# Nanobody substitutions against a Gracilibacillus membrane protein

The target was an integral membrane protein from Gracilibacillus, possibly a single domain of it: MQINQFIKQNREDWERLETLITQLQKKKSYAVIEEFQHTYQKVARQLSYSQTYFPNDNVTNYLNEIVAKAHNVLYQSQQSSWKQAYHSFQLNL

The starting binder was a 113-residue nanobody (VHH): DVQLQASGGGSVQAGGSLRLSCVASQNLFNALTEGWYRQVPGSQRERVALILSRVTFYAGSVEGRFTISRDNAKNSIYLQMNNLKPEDSAVYYCRAFSDNIYWGQGTQVTVSS

Here is the predicted structure of the unmutated complex.
Amino acid sequence: MQINQFIKQNREDWERLETLITQLQKKKSYAVIEEFQHTYQKVARQLSYSQTYFPNDNVTNYLNEIVAKAHNVLYQSQQSSWKQAYHSFQLNL
Amino acid sequence: DVQLQASGGGSVQAGGSLRLSCVASQNLFNALTEGWYRQVPGSQRERVALILSRVTFYAGSVEGRFTISRDNAKNSIYLQMNNLKPEDSAVYYCRAFSDNIYWGQGTQVTVSS
């Protein structure tokens, strides 16, 4: 697939991930977290494709950076849930 | 908070040119994306031009006529619009993404035949 076609087919997912990163920093809900995980996995596959076929292109640079931002947001969300579960477990003991 | 201030809109005849400007209140040197979108009343905003980590992309309807650029020293992005057509009439919004999405307030472009 040529790079212009790749970008055209996938840029909606990239903008959606930008939106979800922003939403998740402000307010967490199950619906947002589920859509975030789905979109993140989709864009991560697109990054893998881009690394293979366009390794030196700035689009791959962009995808690396947005996937890294999404990973950090997701990790922080999971870390909070883990800490909340651990705290609740200690209080019940 | 980052605020984006859009300007440069106006009325021109078909075939004319306009240059839109979008100035950020704070540094955007860490922005991943910058872009221009446009909206006609009753329709969704459409992407017109994007910068994705130095790579530029255009809607097919404006390719070859519009040029997006960034001036990091002035904390600004621009849209040079040449050979304007009546169908280019819309409110134009700038957008940036870094830690959040930031939108400009919009600037009206009206192209008469």

The site was largely helical. One target stretch presented Ile7, Arg11 and Trp14, the acidic Glu12, Glu15 and Glu18, and then Thr19, Ile21, Thr22 and Gln25. Another supplied Asn58, Tyr62, Glu65, Ile66 and Lys69. All three nanobody CDR loops made contact, as did framework residues Tyr37 and Arg47. Numbering is sequential along each chain rather than following an antibody scheme.

Every structure and binding effect described here was computed, and none was measured. Each design was built on, and compared with, the best one so far, called the baseline.

## CDR3 and the neighbouring loops

R95T caused a large predicted loss of affinity. In the baseline, CDR3 Arg95 lay against target Glu15 and formed salt bridges with it and with Glu18. The variant could not be placed reliably on the target, plausibly because short, neutral threonine offered neither the reach nor the charge to pair with these acids.

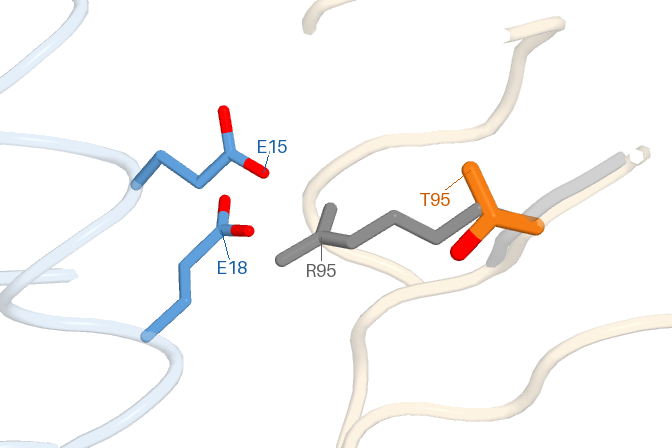
R95T laid onto the baseline pose near target Glu15 and Glu18, with the old side chain gray, the new one orange and target residues blue. The close-ups each come from a single predicted structure, whose polar contacts are dashed; the text counts only contacts that most of the models share.

Y58G, in CDR2, was predicted to be tolerated, with no clear change in affinity. Tyrosine and glycine alike only grazed target Arg11, so the ring probably contributed little. Binder Leu32 lost contact with target Ile66, and binder Asn100 with target Thr22, at no evident cost. The starting design remained the baseline.

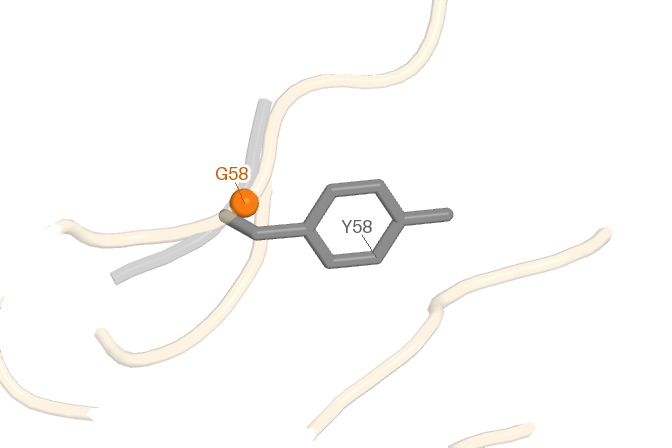
Y58G, with no target residue close enough to be drawn.

With Y58F/F97Y, predicted affinity fell sharply, and no dependable pose emerged. CDR3 Phe97 had rested against target Glu18, Ile21 and Lys69, where an added hydroxyl might have been hard to accommodate. The earlier tolerance of glycine at binder position 58 pointed toward F97Y as the cause, although it was not tested alone.

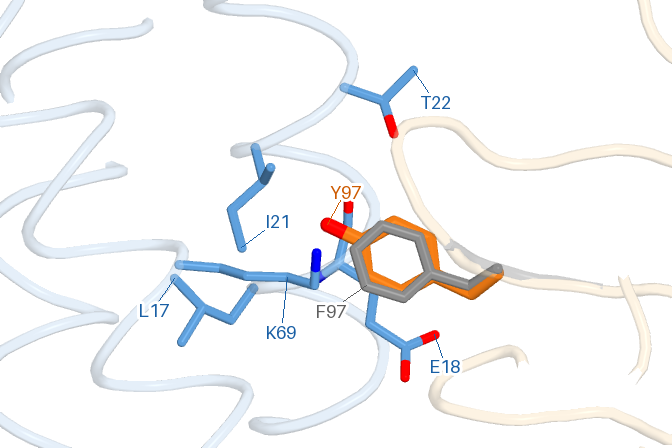
F97Y laid onto the baseline pose among target Leu17, Glu18, Ile21, Thr22 and Lys69.

T56I/N100R brought a predicted gain and became the baseline. CDR2 position 56 made no persistent target contact with either side chain, and CDR3 Arg100 lay against target Thr22 as asparagine had. Next door, binder Ile101 gained packing against target Glu18 and Thr22. Binder Ser53 shifted from target Tyr62 to Asn58, while binder Leu32 and Val55 loosened from Ile66 and Asn58, respectively. Better seating of CDR3 may have helped, but neither substitution could be credited separately.

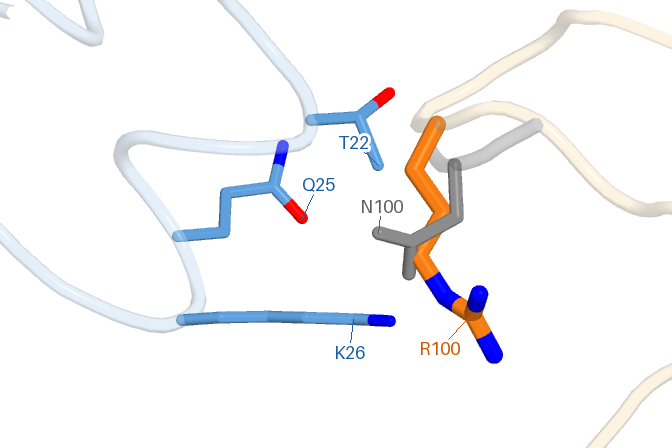
N100R beside target Thr22, Gln25 and Lys26.

T33Y/I101Q was predicted to be severely damaging. CDR1 Thr33 had hydrogen-bonded to target Glu18 and touched Tyr62. Binder Ile101 had covered target Glu18, Thr19 and Thr22, with a backbone hydrogen bond to the last. The variant's pose was uncertain. A bulky ring in place of threonine, or a polar amide in place of isoleucine, could each have disturbed the fit around Glu18.

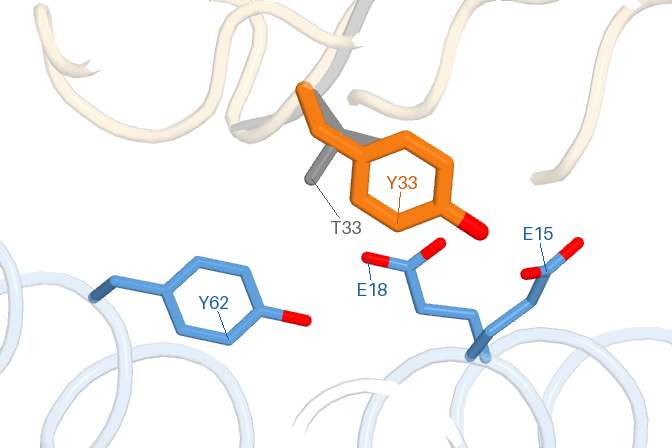
T33Y laid onto the baseline pose near target Glu15, Glu18 and Tyr62.

## The CDR2 tip and the glutamate-rich helix

Predicted affinity rose with V55Y. Valine had only brushed target Ile7 and Asn58, whereas tyrosine packed against Ile7 and the target's loop residue Asp57, also hydrogen-bonding to the latter. A long ring ending in a hydroxyl appeared to suit a spot where nonpolar surface adjoined an acidic residue. Tyr55 was carried forward.

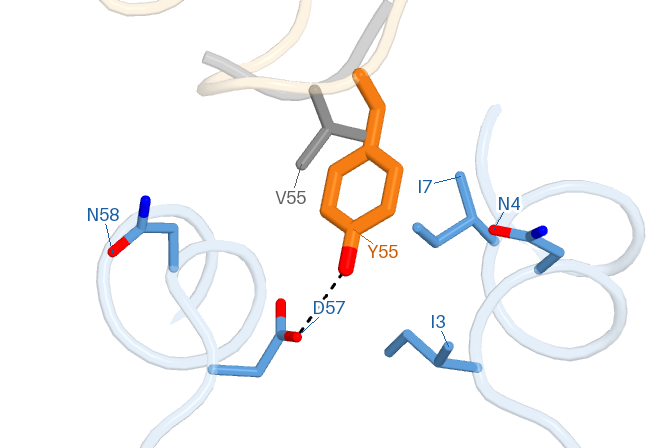
V55Y among target Ile3, Asn4, Ile7, Asp57 and Asn58.

The R95K/S98G design was predicted to bind more weakly. Lys95 preserved the salt bridge to target Glu18, and binder position 98 remained at the fringe of target Lys69. Binder Arg100 now sat near the like-charged target Lys26. That repulsion, the loss of arginine's broad hydrogen-bonding group, or a glycine-loosened CDR3 could have contributed, but the contacts did not settle which.

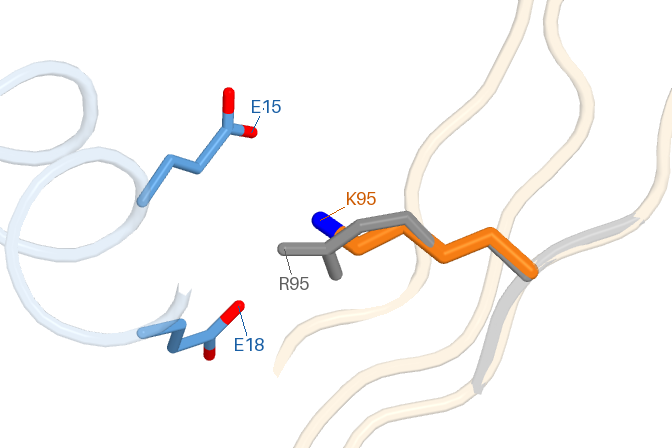
R95K near target Glu15 and Glu18.

A predicted loss followed S53Y/R54K in CDR2. Tyr53 lay against target Asn58, as serine had, adding bulk without a new partner. Arg54 had formed a salt bridge with target Asp57, but Lys54 lost it and only skimmed Asn58. Binder Arg100 again approached target Lys26. The missing salt bridge was one plausible cause, and the baseline was kept.

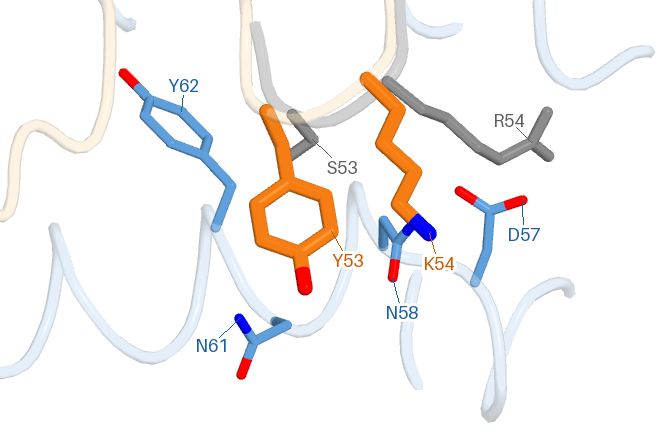
S53Y/R54K near target Asp57, Asn58, Asn61 and Tyr62.

I101K lowered predicted affinity steeply. Lysine kept the backbone hydrogen bond to target Thr22, still touched Thr19 and even added a hydrogen bond to it. However, it gave up isoleucine's packing against Glu18 and Thr22. This single substitution suggested that well-fitted nonpolar coverage of the helix mattered more here than an extra polar bond.

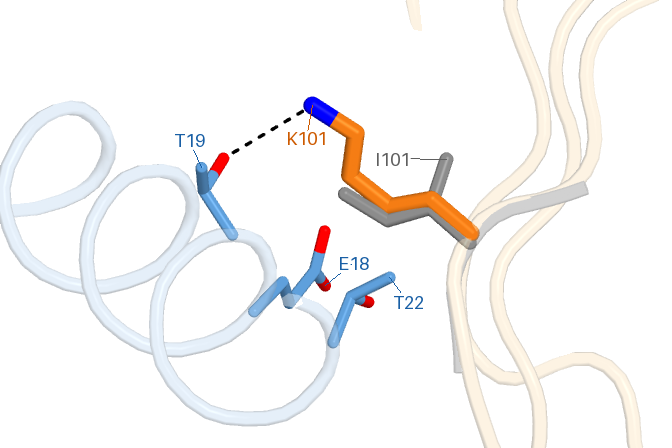
I101K beside target Glu18, Thr19 and Thr22.

Y55S/F97L produced a large predicted loss and left the binding pose unresolved. The baseline had Tyr55 against target Ile7 and Asp57, and Phe97 against target Glu18, Ile21 and Lys69. Serine probably lacked the reach of the first ring and leucine the flat face of the second, though their effects could not be separated.

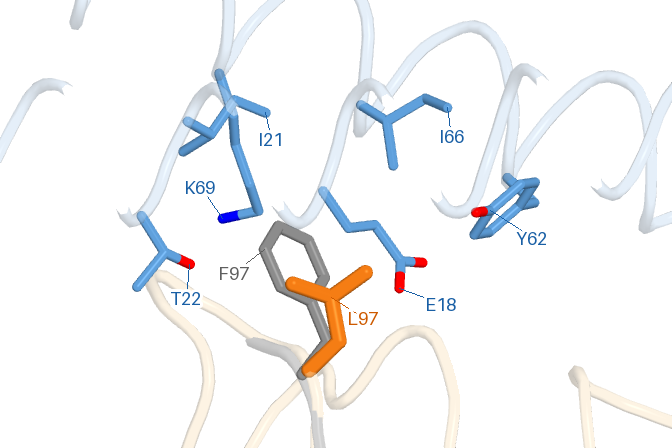
F97L laid onto the baseline pose near target Glu18, Ile21, Tyr62 and Lys69.

L52P was predicted to bind far more weakly. CDR2 Leu52 had nestled against the aromatic target residues Trp14 and Tyr62, and the proline variant had no convincing placement. Proline probably shortened that hydrophobic reach, and its constrained backbone may also have distorted the loop.

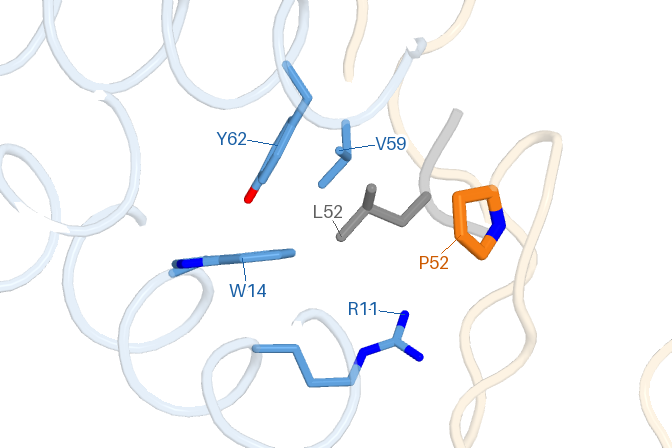
L52P laid onto the baseline pose near target Arg11, Trp14, Val59 and Tyr62.

## CDR2 near target Ile7 and Arg11, with CDR3

S53A/F57D was predicted to be advantageous. Binder Phe57 had lain against target Ile7 and Arg11. Its aspartate replacement gave up Ile7 but stayed against Arg11 and formed a salt bridge with it. Ala53 retained target Asn58 and added Val59, while binder Tyr55 extended its packing to target Ile3 and Val59. Charge pairing and a snugger loop could both have helped, and the two substitutions entered the baseline together.

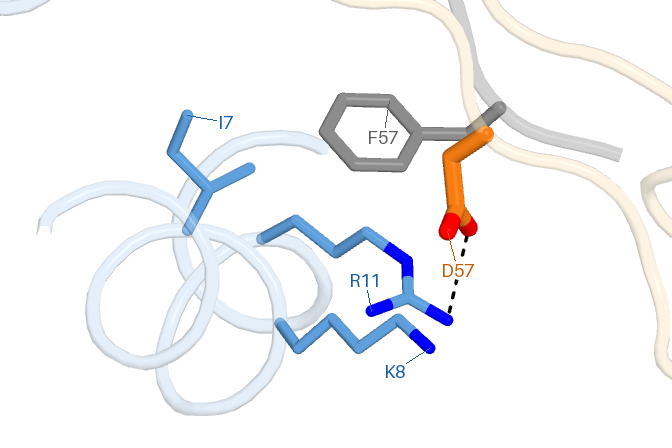
F57D beside target Ile7, Lys8 and Arg11.

Predicted affinity fell with Y55I. Isoleucine still touched target Ile7 and Val59, but lost tyrosine's contacts with target Ile3 and Asp57, including the hydrogen bond. Binder Ala53 also slipped away from Val59. As with the original valine, hydrophobicity alone seemed insufficient to fill this position.

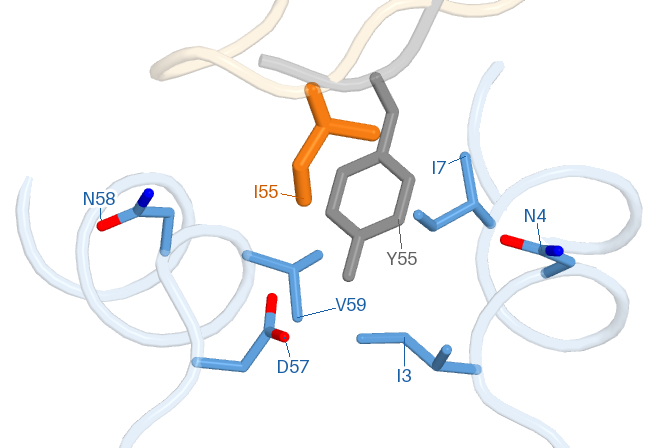
Y55I among target Ile3, Ile7, Asp57, Asn58 and Val59.

Y55N/R100H likewise gave a predicted loss. Asn55 kept the hydrogen bond to target Asp57, but packed only against Ile7. His100 stayed on target Thr22 without the like-charge encounter that Arg100 had with Lys26. Target Val59 exchanged contact with binder Ala53 for Leu52. The result was consistent with position 55 needing broad packing as well as a hydrogen bond, although R100H may have shared the cost.

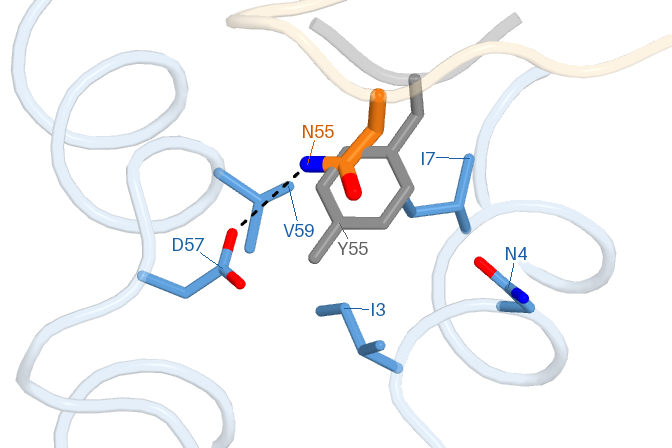
Y55N among target Ile3, Asn4, Ile7, Asp57 and Val59.

For R95Q/I101V, the predicted loss was large, and no reliable pose was found. Glutamine removed the charge behind Arg95's salt bridge to target Glu18, and valine shortened the side chain covering target Glu18, Thr19 and Thr22. Both positions had been sensitive to single substitutions, so either could have been responsible.

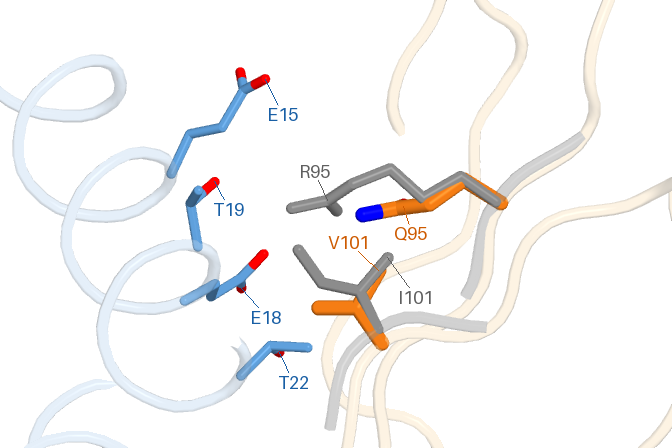
R95Q/I101V laid onto the baseline pose near target Glu15, Glu18, Thr19 and Thr22.

D57L/R100N was predicted to weaken binding. Binder Leu57 still lay against target Arg11 but could not form a salt bridge. Asn100 kept target Thr22, gained a hydrogen bond to Gln25 and removed the positive charge near Lys26. Those apparent benefits were not enough, which supported a role for the aspartate's charge without isolating it from the loss of Arg100.

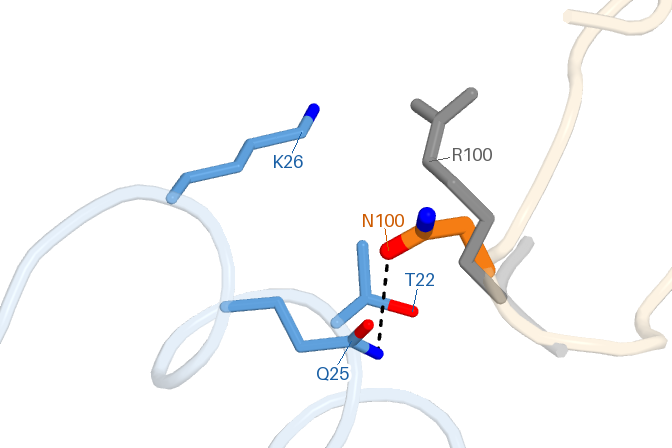
R100N beside target Thr22, Gln25 and Lys26.

## Side chains around target Tyr62

T33L/L52V caused a steep fall in predicted affinity, with the pose left in doubt. Leucine could not reproduce Thr33's side-chain hydrogen bonding near target Glu18, and valine had less reach than Leu52 toward target Trp14 and Tyr62. Both original residues had touched Tyr62, so the pair may have disrupted a shared packing surface.

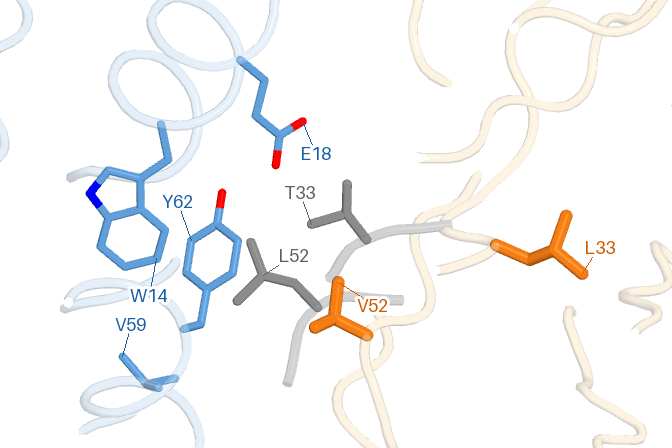
T33L/L52V laid onto the baseline pose near target Trp14, Glu18, Val59 and Tyr62.

The L50F/F97W design was predicted to bind much more weakly. CDR2 Phe50 packed against target Arg11, which leucine had only grazed, and Trp97 kept phenylalanine's partners, target Glu18, Ile21 and Lys69. Binder Leu52 gained target Val59, Tyr55 gained Asn4, and Arg54 formed a salt bridge with target Asp57. However, binder Leu32 lost target Glu65 and Lys69, and Ala53 lost Asn58. The larger rings may have displaced neighbouring loops, though the contacts only partly explained so large a loss.

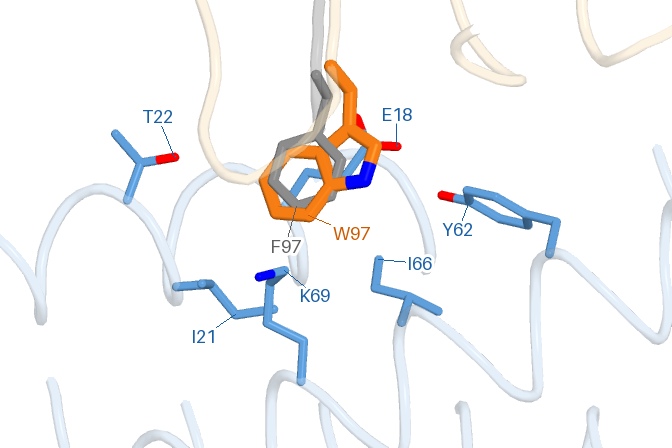
F97W among target Glu18, Ile21, Thr22, Tyr62, Ile66 and Lys69.

## The whole interface

The best design carried S53A/V55Y/T56I/F57D/N100R. It had a confidently modelled interface and was predicted to bind far more tightly than the starting nanobody.

Its sequence was: DVQLQASGGGSVQAGGSLRLSCVASQNLFNALTEGWYRQVPGSQRERVALILARYIDYAGSVEGRFTISRDNAKNSIYLQMNNLKPEDSAVYYCRAFSDRIYWGQGTQVTVSS

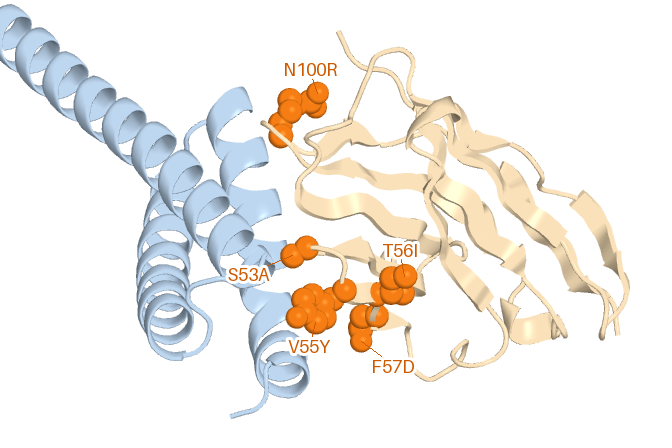
The final complex, with the target pale blue, the binder pale orange and side chains that differ from the start as orange spheres.

The predictions favored keeping the original core: binder Arg95 paired with target Glu18, Leu52 against target Trp14 and Tyr62, and nonpolar Ile101 along target Thr19 and Thr22. Small, polar Thr33 and aromatic Phe97 also appeared worth keeping, although they were only changed in pairs. Binder Leu32, Tyr37, Arg47 and Asp99 supplied further contacts but were never varied.

In CDR2, the predictions favored tyrosine at 55, which combined packing on target Ile3, Ile7 and Val59 with a hydrogen bond to target Asp57. Evidence from paired substitutions also supported a small residue at binder position 53, arginine at 54 and an acid at 57 facing target Arg11. The separate value of Ile56 and Arg100 remained unclear, and binder position 58 tolerated losing its side chain.

The changes to avoid, according to the predictions, were removing the positive charge at 95, placing proline at 52 or lysine at 101, and shrinking Tyr55. Adding bulk at 33, 50, 53 or 97 also accompanied predicted losses, always alongside another substitution.